Engineer: What surface does the binder cover on this Chloroflexota cyclase?

Target: MEAGTMAHQFVPHTVDDYDRWRAAYDDHLPTRQEYGLKELGVHRGADNSNDITIVFEAESLERVMAFAESSDLKEAMIAAGVQGMPDIWFTD

Starting binder: DDDDEDEAEDERTIAELEAMRRSREPVKAVLRSAARHLYRRARQGDPRYRRYVRRGMTVIMLVAWGEPDEAHAELAELIAELRRRANQ

Co-folded model of the target and the binder:
């Protein structure tokens, strides 16, 4: 079991259109809160402003895994115009 | 000791992943258990385990997204990396 220590989760992904993505992302806030994810930042790539990296403070690995497995995440990413599979990785 | 327990858990994790791959039936509990162990090892500071967790999360998402062929390929790569590490 994870010790309950907060972790930083990075979610880089590419989107079709930032404004479409942003509206869908903002609408998804209640769902992210249910999974214990707190936004620390949304960063647009310097070389491609549609390369988005979200930084979350994650309540636990268990909550992140539950979210990653959820149809809620997949549906939200499709609606937001996210290209392909996002990458997910962690730091302390 | 902690190192002995960690190596034993690595071997159990690999064996469970191999069995899941052979059966071709993804098992969420096995994937979650593997990710949990690999994450714990990554937090101990070994950077190789950060890559293993990342790949494990990719497998989890590919299964959930209904991409079983890609999930099996990613799982095979994860197992191969873990086996190479175990031989070191």
């Amino acid at each position: 079991m994870e010790a309950g220590t907060m972790a930083h989760q990075f979610v880089p992904h590419t989107v079709d259109d930032y404004d479409r993505w942003r509206a869908a992302y903002d609408d998804h806030l209640p769902t992210r809160q249910e999974y214990g994810l707190k936004e620390l930042g949304v960063h647009r790539g310097a070389d491609n402003s549609n390369d988005i990296t979200i930084v979350f403070e994650a309540e636990s690995l268990e909550r992140v895994m539950a979210f990653a497995e959820s149809s809620d995440l997949k549906e939200a990413m499709i609606a937001a115009g996210v290209q392909g599979m996002p990458d997910i990785w962690f730091t302390d | 000791d902690d190192d002995d327990e960690d190596e034993a858990e690595d071997e159990r994790t690999i064996a469970e992943l191999e069995a899941m791959r052979r059966s071709r039936e993804p098992v969420k509990a096995v994937l979650r258990s593997a990710a949990r162990h690999l994450y714990r090892r990554a937090r101990q500071g070994d950077p190789r385990y950060r890559r293993y967790v990342r790949r494990g999360m990719t497998v989890i998402m590919l299964v959930a997204w209904g991409e079983p062929d890609e999930a099996h390929a990613e799982l095979a790569e994860l197992i191969a990396e873990l086996r190479r590490r175990a031989n070191q």

Analyst: A helical stretch and the neighbouring strand and loop, where target Leu61, Met65, Met85, Ile88 and Phe90 lie among the acidic Glu62, Glu69, Asp87 and Asp92. Binder helices 2 and 3 rest across them. All structures and binding outcomes here are computed, with no experiment behind them.

Engineer: Binder Arg32 in helix 2 and Met57 in helix 3 both touch target Met65, and Arg32 salt-bridges target Glu69. Is the effect of R32E with M57W on affinity positive, negative or null?

Analyst: Strongly negative in the prediction, with no reliable bound arrangement. An acid facing Glu69 may be repelled, and tryptophan may be too bulky.

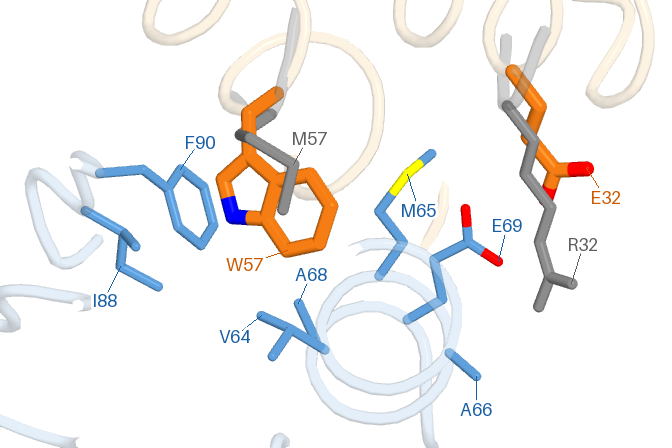
M57W and R32E near target Met65, Glu69 and Ile88, with old side chains gray, new ones orange and target residues blue. These views use one predicted model apiece and draw its polar contacts as dashes; the description keeps to bonds found in a majority of the models.

Engineer: Binder Ser23 in helix 1 has no lasting contact, while Tyr39 in helix 2 lies against target Leu61 and Phe90. Does S23A with Y39P bring stronger binding than the incumbent's?

Analyst: No, predicted binding weakens greatly, and the binder's placement becomes uncertain. Proline probably disrupts helix 2, though the changes aren't separated.

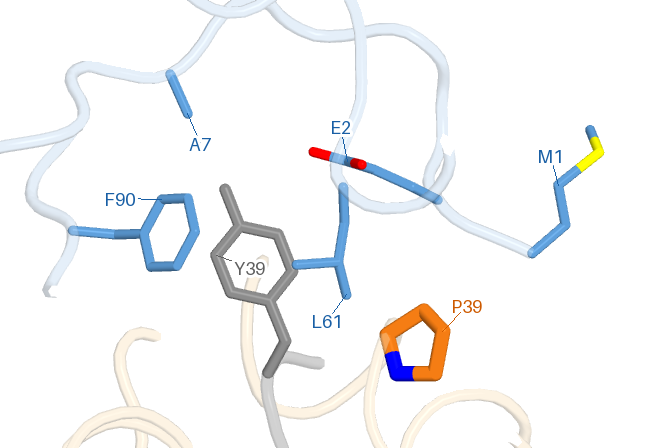
Y39P, overlaid on the earlier pose, near target Leu61 and Phe90.

Engineer: Binder Arg32, Arg36 and Arg54 pair with target Glu69, Glu62 and Asp87 respectively. Tell me whether the R32D, R36N, R54S variant gains or loses affinity.

Analyst: It loses predicted affinity. All those salt bridges go, and Asp32 puts a like charge beside Glu69. Ser54 hydrogen-bonds to target Asp87 and the Ile88 backbone, and binder Lys28 picks up Glu69, apparently without making up the loss.

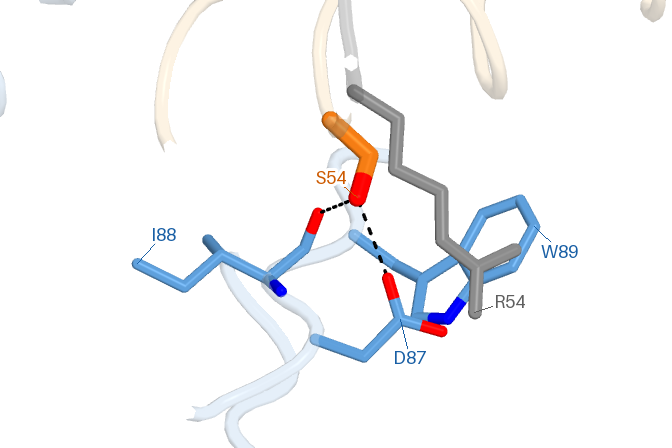
R54S beside target Asp87, Ile88 and Trp89.

Engineer: Binder Ala29 has no regular partner, Tyr39 meets target Leu61 and Phe90, and Trp65 in helix 3 nestles among target Lys74, Met77, Met85 and Pro86. Do A29S, Y39M and W65F make association less stable?

Analyst: Yes, the modelled association is less stable. Met39 loses Phe90, while Phe65 gains target Leu73 but loses Pro86. The larger aromatics may fill these sites better.

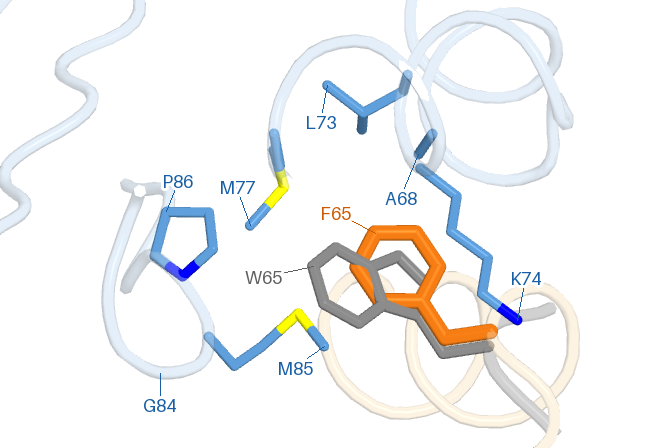
W65F among target Leu73, Lys74, Met77 and Met85.

Engineer: Binder Ala35 in helix 2 grazes target Leu61 and Met65, and Arg54 in helix 3 lies along target Asp87 and Trp89. A35R with R54F: good or bad idea for binding?

Analyst: Bad idea; predicted binding drops sharply, leaving no dependable complex. Plausibly, both losing a salt bridge and pushing a charge against nonpolar residues are costly.

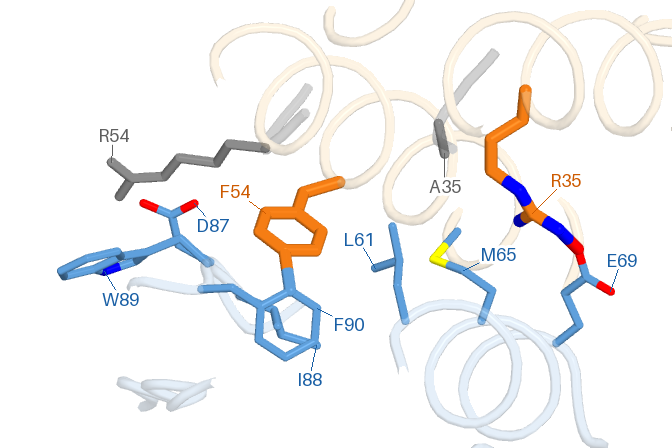
R54F and A35R with target Asp87, Trp89, Leu61 and Met65.

Engineer: Binder Arg36 and Arg43 in helix 2 pair with target Glu62 and Asp92, and binder Leu62 touches target Met85. Should R36K, R43A and L62I go into affinity maturation?

Analyst: No; together they are predicted to undermine binding severely. No convincing docking emerges, so weakened charge pairing is only a guess at the cause.

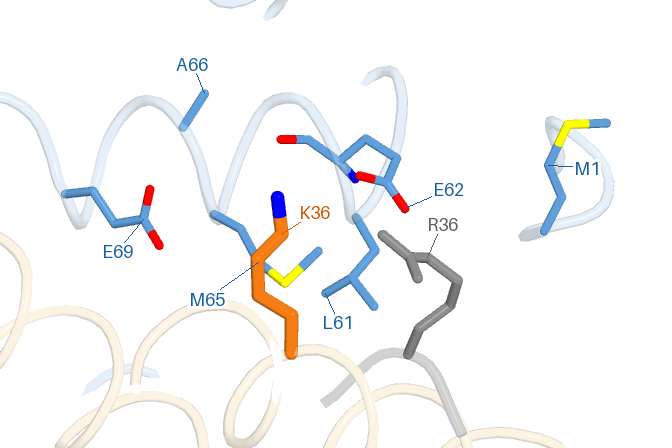
R36K, overlaid on the earlier pose, near target Glu62 and Met65.

Engineer: Binder Arg50 in helix 3 has no persistent target contact. Is the effect of R50D positive, negative or null?

Analyst: Positive for predicted affinity, so this becomes the incumbent. Asp50 only brushes target Phe90, but binder Met57 now reaches target Ile88, and binder Ile60 target Ala68. The helix may seat better, though Asp50's own contacts don't explain why.

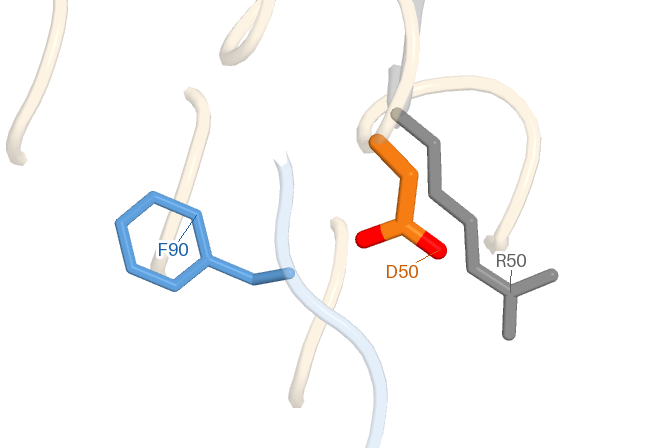
R50D near target Phe90.

Engineer: Binder Arg32 now bridges target Glu62 and Glu69, Arg43 pairs with target Asp92, and Trp65 keeps its site by target Met77. Do R32L, R43E and W65Y strengthen binding?

Analyst: No, computed binding is far weaker, with no trustworthy placement. Removing positive charges and adding an acid probably suits this acidic surface poorly. Tyrosine's share is unclear.

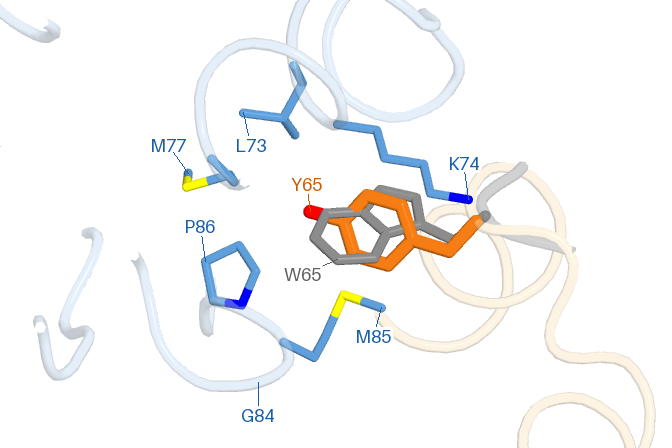
W65Y, overlaid on the earlier pose, among target Lys74, Met77 and Met85.

Engineer: Binder Arg36 lies against target Glu62 and salt-bridges it. Tell me whether R36M alone gains or loses affinity.

Analyst: It loses a great deal of predicted affinity. Met36 touches target Leu61, Glu62 and Met65 but cannot pair charges. Binder Arg32 also loses its Glu62 bridge, and binder Tyr39 loses target Phe90. Nonpolar contact seemingly cannot replace the salt bridge here.

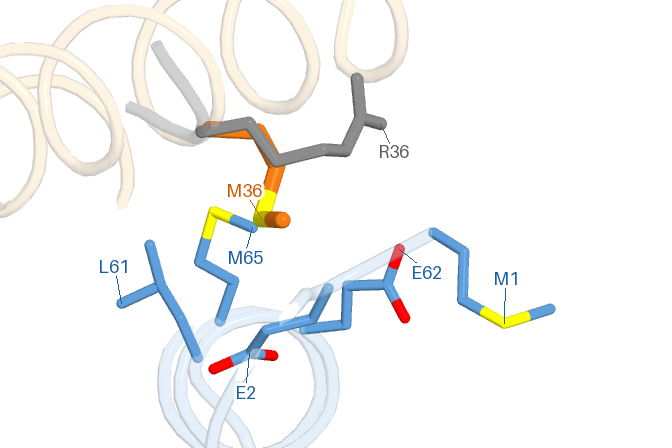
R36M beside target Leu61, Glu62 and Met65.

Engineer: Binder Lys28 in helix 2 touches target Glu69, Arg54 pairs with target Asp87, and Leu62 meets target Met85. Do K28R, R54E and L62F destabilize the association?

Analyst: Yes, the predicted association is much less stable. Arg28 bridges Glu69 and Phe62 keeps Met85, but Glu54 leaves Asp87 for target Ile88, Trp89 and Phe90. The charge reversal is a likely contributor.

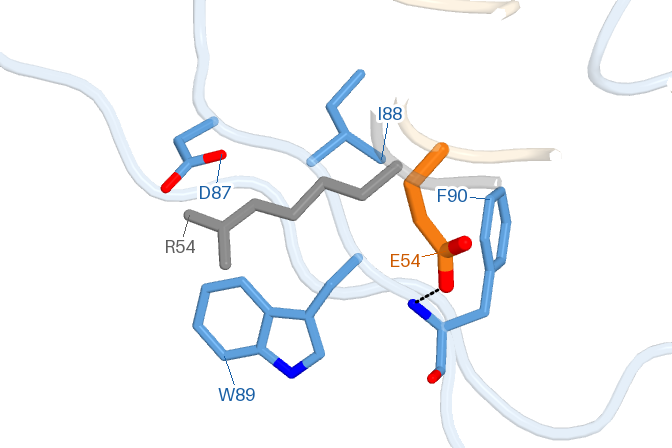
R54E beside target Asp87, Ile88, Trp89 and Phe90.

Engineer: Binder Arg32, Arg36 and Arg54 between them hold target Glu62, Glu69 and Asp87. R32K, R36K and R54Q: good or bad idea?

Analyst: Bad idea; expected binding drops. Lys32 still bridges Glu69, but neither lysine pairs with Glu62, and Gln54 keeps only target Trp89. Arginine's reach and broad charged tip may matter beyond charge alone.

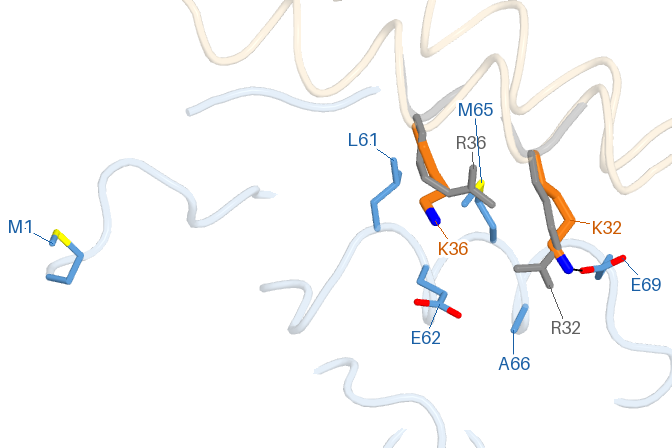
R32K and R36K near target Glu62, Met65 and Glu69.

Engineer: In helix 3, binder Arg54 contacts target Asp87 and Trp89, and Ala64 touches target Glu69. Should R54K with A64V go into maturation?

Analyst: No; the pair badly undermines modelled binding, and no clear binding mode remains. Lysine may pair less well, or branched valine may crowd Glu69.

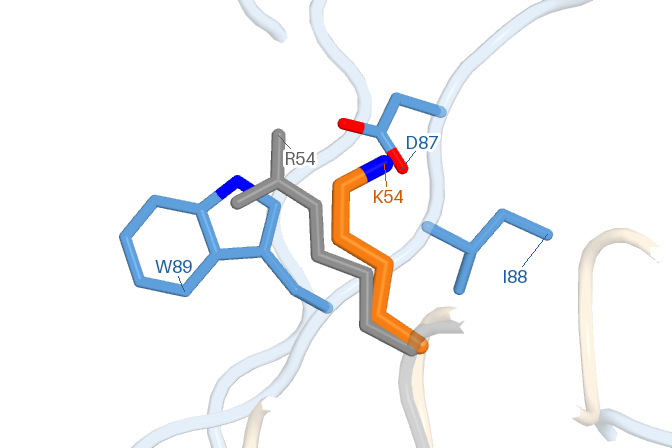
R54K, overlaid on the earlier pose, near target Asp87 and Trp89.

Engineer: Binder Ile60 in helix 3 rests on target Met65, Ala68 and Glu69, with binder Ala64 also against Glu69. Is the effect of I60L with A64G positive, negative or null?

Analyst: Positive, as predicted affinity rises; both join R50D in the incumbent. Leu60 keeps Met65 and Glu69, which Gly64 scarcely reaches. Binder Trp65 gains hydrogen bonds to the backbone of target Ala68 and Ser70. Less bulk may let it settle closer, but neither change is isolated.

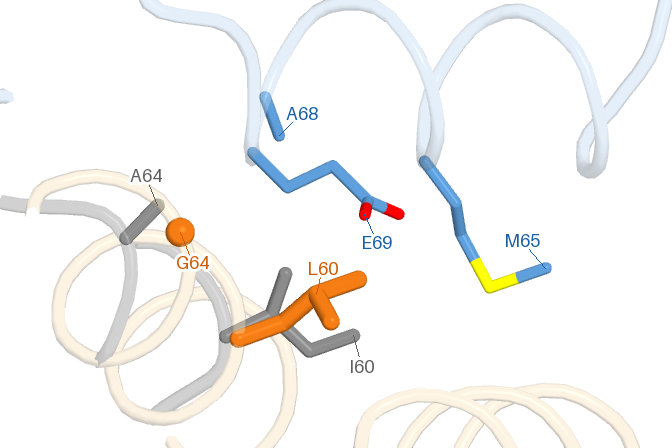
I60L and A64G against target Met65, Ala68 and Glu69.

Engineer: Binder Ala35 skims target Leu61 and Met65. In helix 3, Pro47 has no stable partner and Val53 touches target Phe90. Do A35I, P47R and V53G bring stronger binding?

Analyst: Yes, stronger binding is predicted, and all three carry forward. Ile35 presses against Leu61 and Met65, and Arg47 hydrogen-bonds to target Thr91, while Gly53 gives up Phe90. The added packing and polar contact plausibly outweigh that loss.

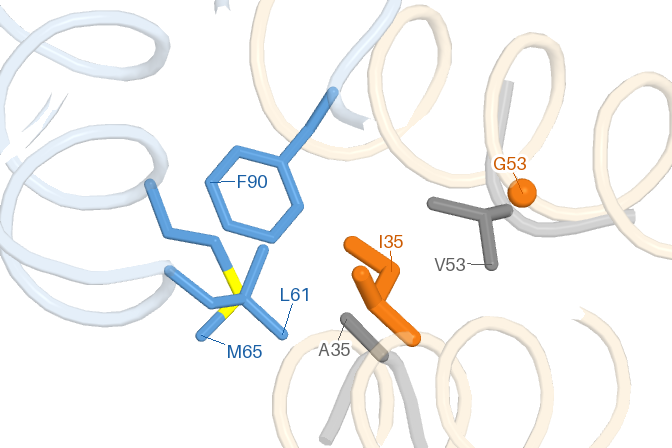
A35I and V53G with target Leu61, Met65 and Phe90.

Engineer: Binder Ile35 now covers that patch, Asp50 grazes target Trp89 and Thr91, and Met57 sits among target Val64, Met65, Ala68 and Ile88. Tell me whether I35P, D50N and M57Y gain or lose affinity.

Analyst: They lose heavily in the prediction, and the binder shifts. Tyr57 hydrogen-bonds to target Gln9 and the Val64 backbone, but Pro35 hardly meets Met65, and binder Lys28 loses target Glu69. Proline may distort helix 2, and tyrosine may force a different seating.

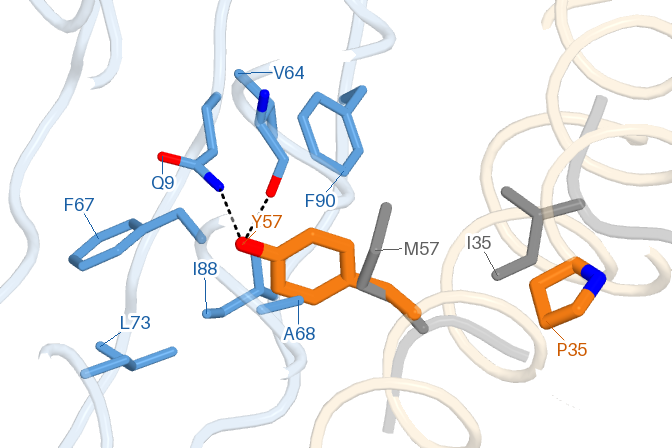
M57Y and I35P with target Gln9, Val64, Ala68 and Ile88.

Engineer: With binder Ile35 against target Leu61 and Met65, does I35L alone make association less stable?

Analyst: No, computed stability is about the same, and the incumbent keeps isoleucine. Leu35 holds only Met65, suggesting that a similar hydrophobic side chain suffices.

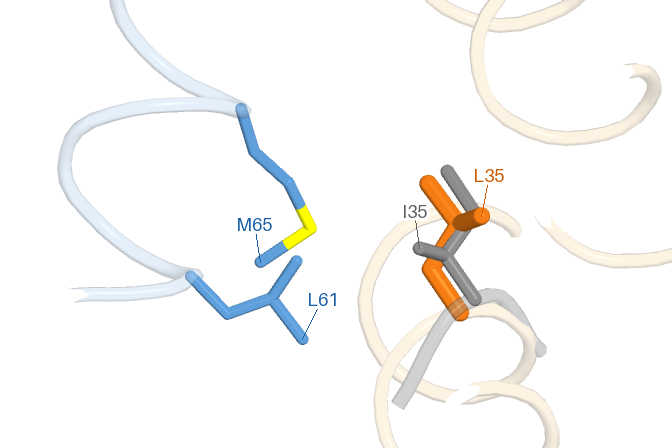
I35L beside target Leu61 and Met65.

Engineer: Binder Lys28 bridges target Glu69, Asp50 lightly meets target Trp89 and Thr91, and Glu67, in a binder loop, bridges target Lys74. K28V, D50N and E67D: good or bad idea?

Analyst: Bad idea; predicted binding falls steeply. Val28 still touches Glu69 and Asn50 skims target Phe90, but both bridges vanish, which probably contributes. Valine is uncharged, and aspartate may be too short.

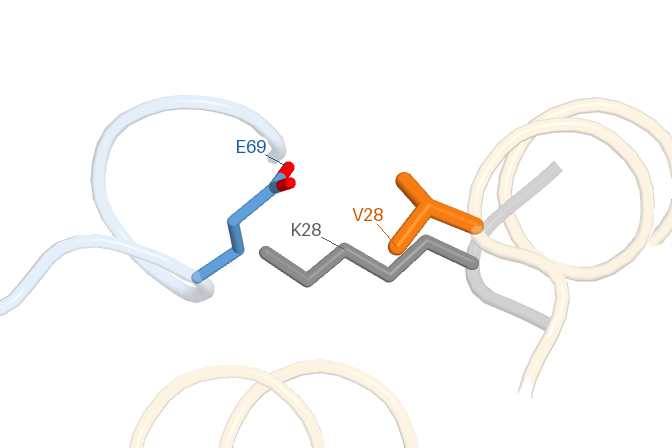
K28V beside target Glu69.

Engineer: Binder Gly56 in helix 3 has no lasting contact. Trp65 bonds to the backbone of target Ala68 and Ser70 and lies among Glu69, Leu73, Lys74, Met77 and Pro86. Should G56A with W65M go into maturation?

Analyst: No; they seem to undermine predicted binding. Ala56 finds no partner. The new methionine touches target Lys74, Met77 and Met85 and keeps a backbone bond to Lys74, but loses the Ala68 and Ser70 bonds, probably for want of tryptophan's ring NH.

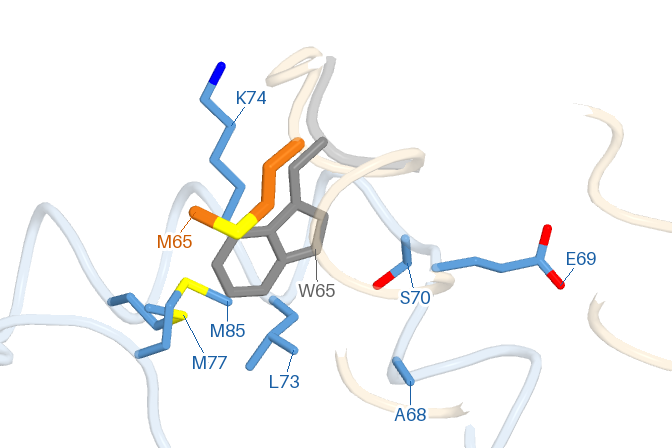
W65M among target Ala68, Ser70, Lys74 and Met77.

Engineer: Binder Lys28 touches and salt-bridges target Glu69. Is the effect of K28Y positive, negative or null?

Analyst: Negative for expected affinity. Tyr28 keeps the contact without the bridge, suggesting that charge is what counts here.

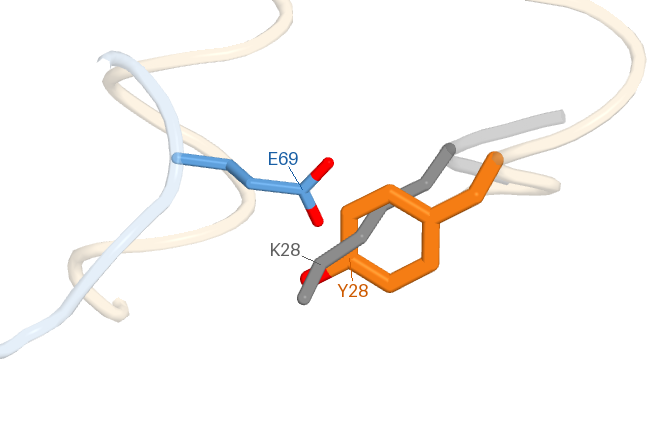
K28Y beside target Glu69.

Engineer: Which design comes out best overall?

Analyst: The one carrying A35I, P47R, R50D, V53G, I60L and A64G. It is predicted to bind far better than the start, with a confidently modelled interface.

Its sequence: DDDDEDEAEDERTIAELEAMRRSREPVKAVLRSAIRHLYRRARQGDRRYDRYGRRGMTVLMLVGWGEPDEAHAELAELIAELRRRANQ

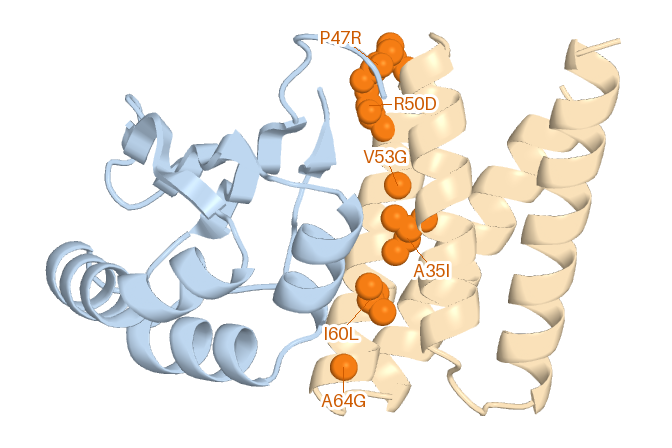
The whole final complex, with the target pale blue, the binder pale orange and side chains that differ from the start as orange spheres.

Engineer: What does this target want from a binder?

Analyst: The predictions favor a hydrophobic centre ringed by complementary charges. Binder Lys28 and Arg32 pair with target Glu69, Arg36 with Glu62, Arg43 with Asp92 and Arg54 with Asp87, while binder Glu67 meets target Lys74. Single changes support a positive side chain at 28 and 36; evidence for the others comes from combined changes.

In the centre, they favor isoleucine or leucine at binder 35 against target Met65, tyrosine at 39 over target Leu61 and Phe90, and nonpolar Met57, Leu60, Met61 and Leu62 along binder helix 3. Binder Trp65 supplies both broad packing and hydrogen bonds to the target backbone. Aspartate is favored over arginine at binder 50 for unclear reasons, while Arg47, Gly53 and Gly64 are supported only within their groups of changes.

The predictions argue against acids facing the target's acids and against trading salt bridges for nonpolar contact. Variants with proline in helix 2, a bulky aromatic at binder 57 or a smaller replacement for Trp65 also fare poorly, though each carries other changes too.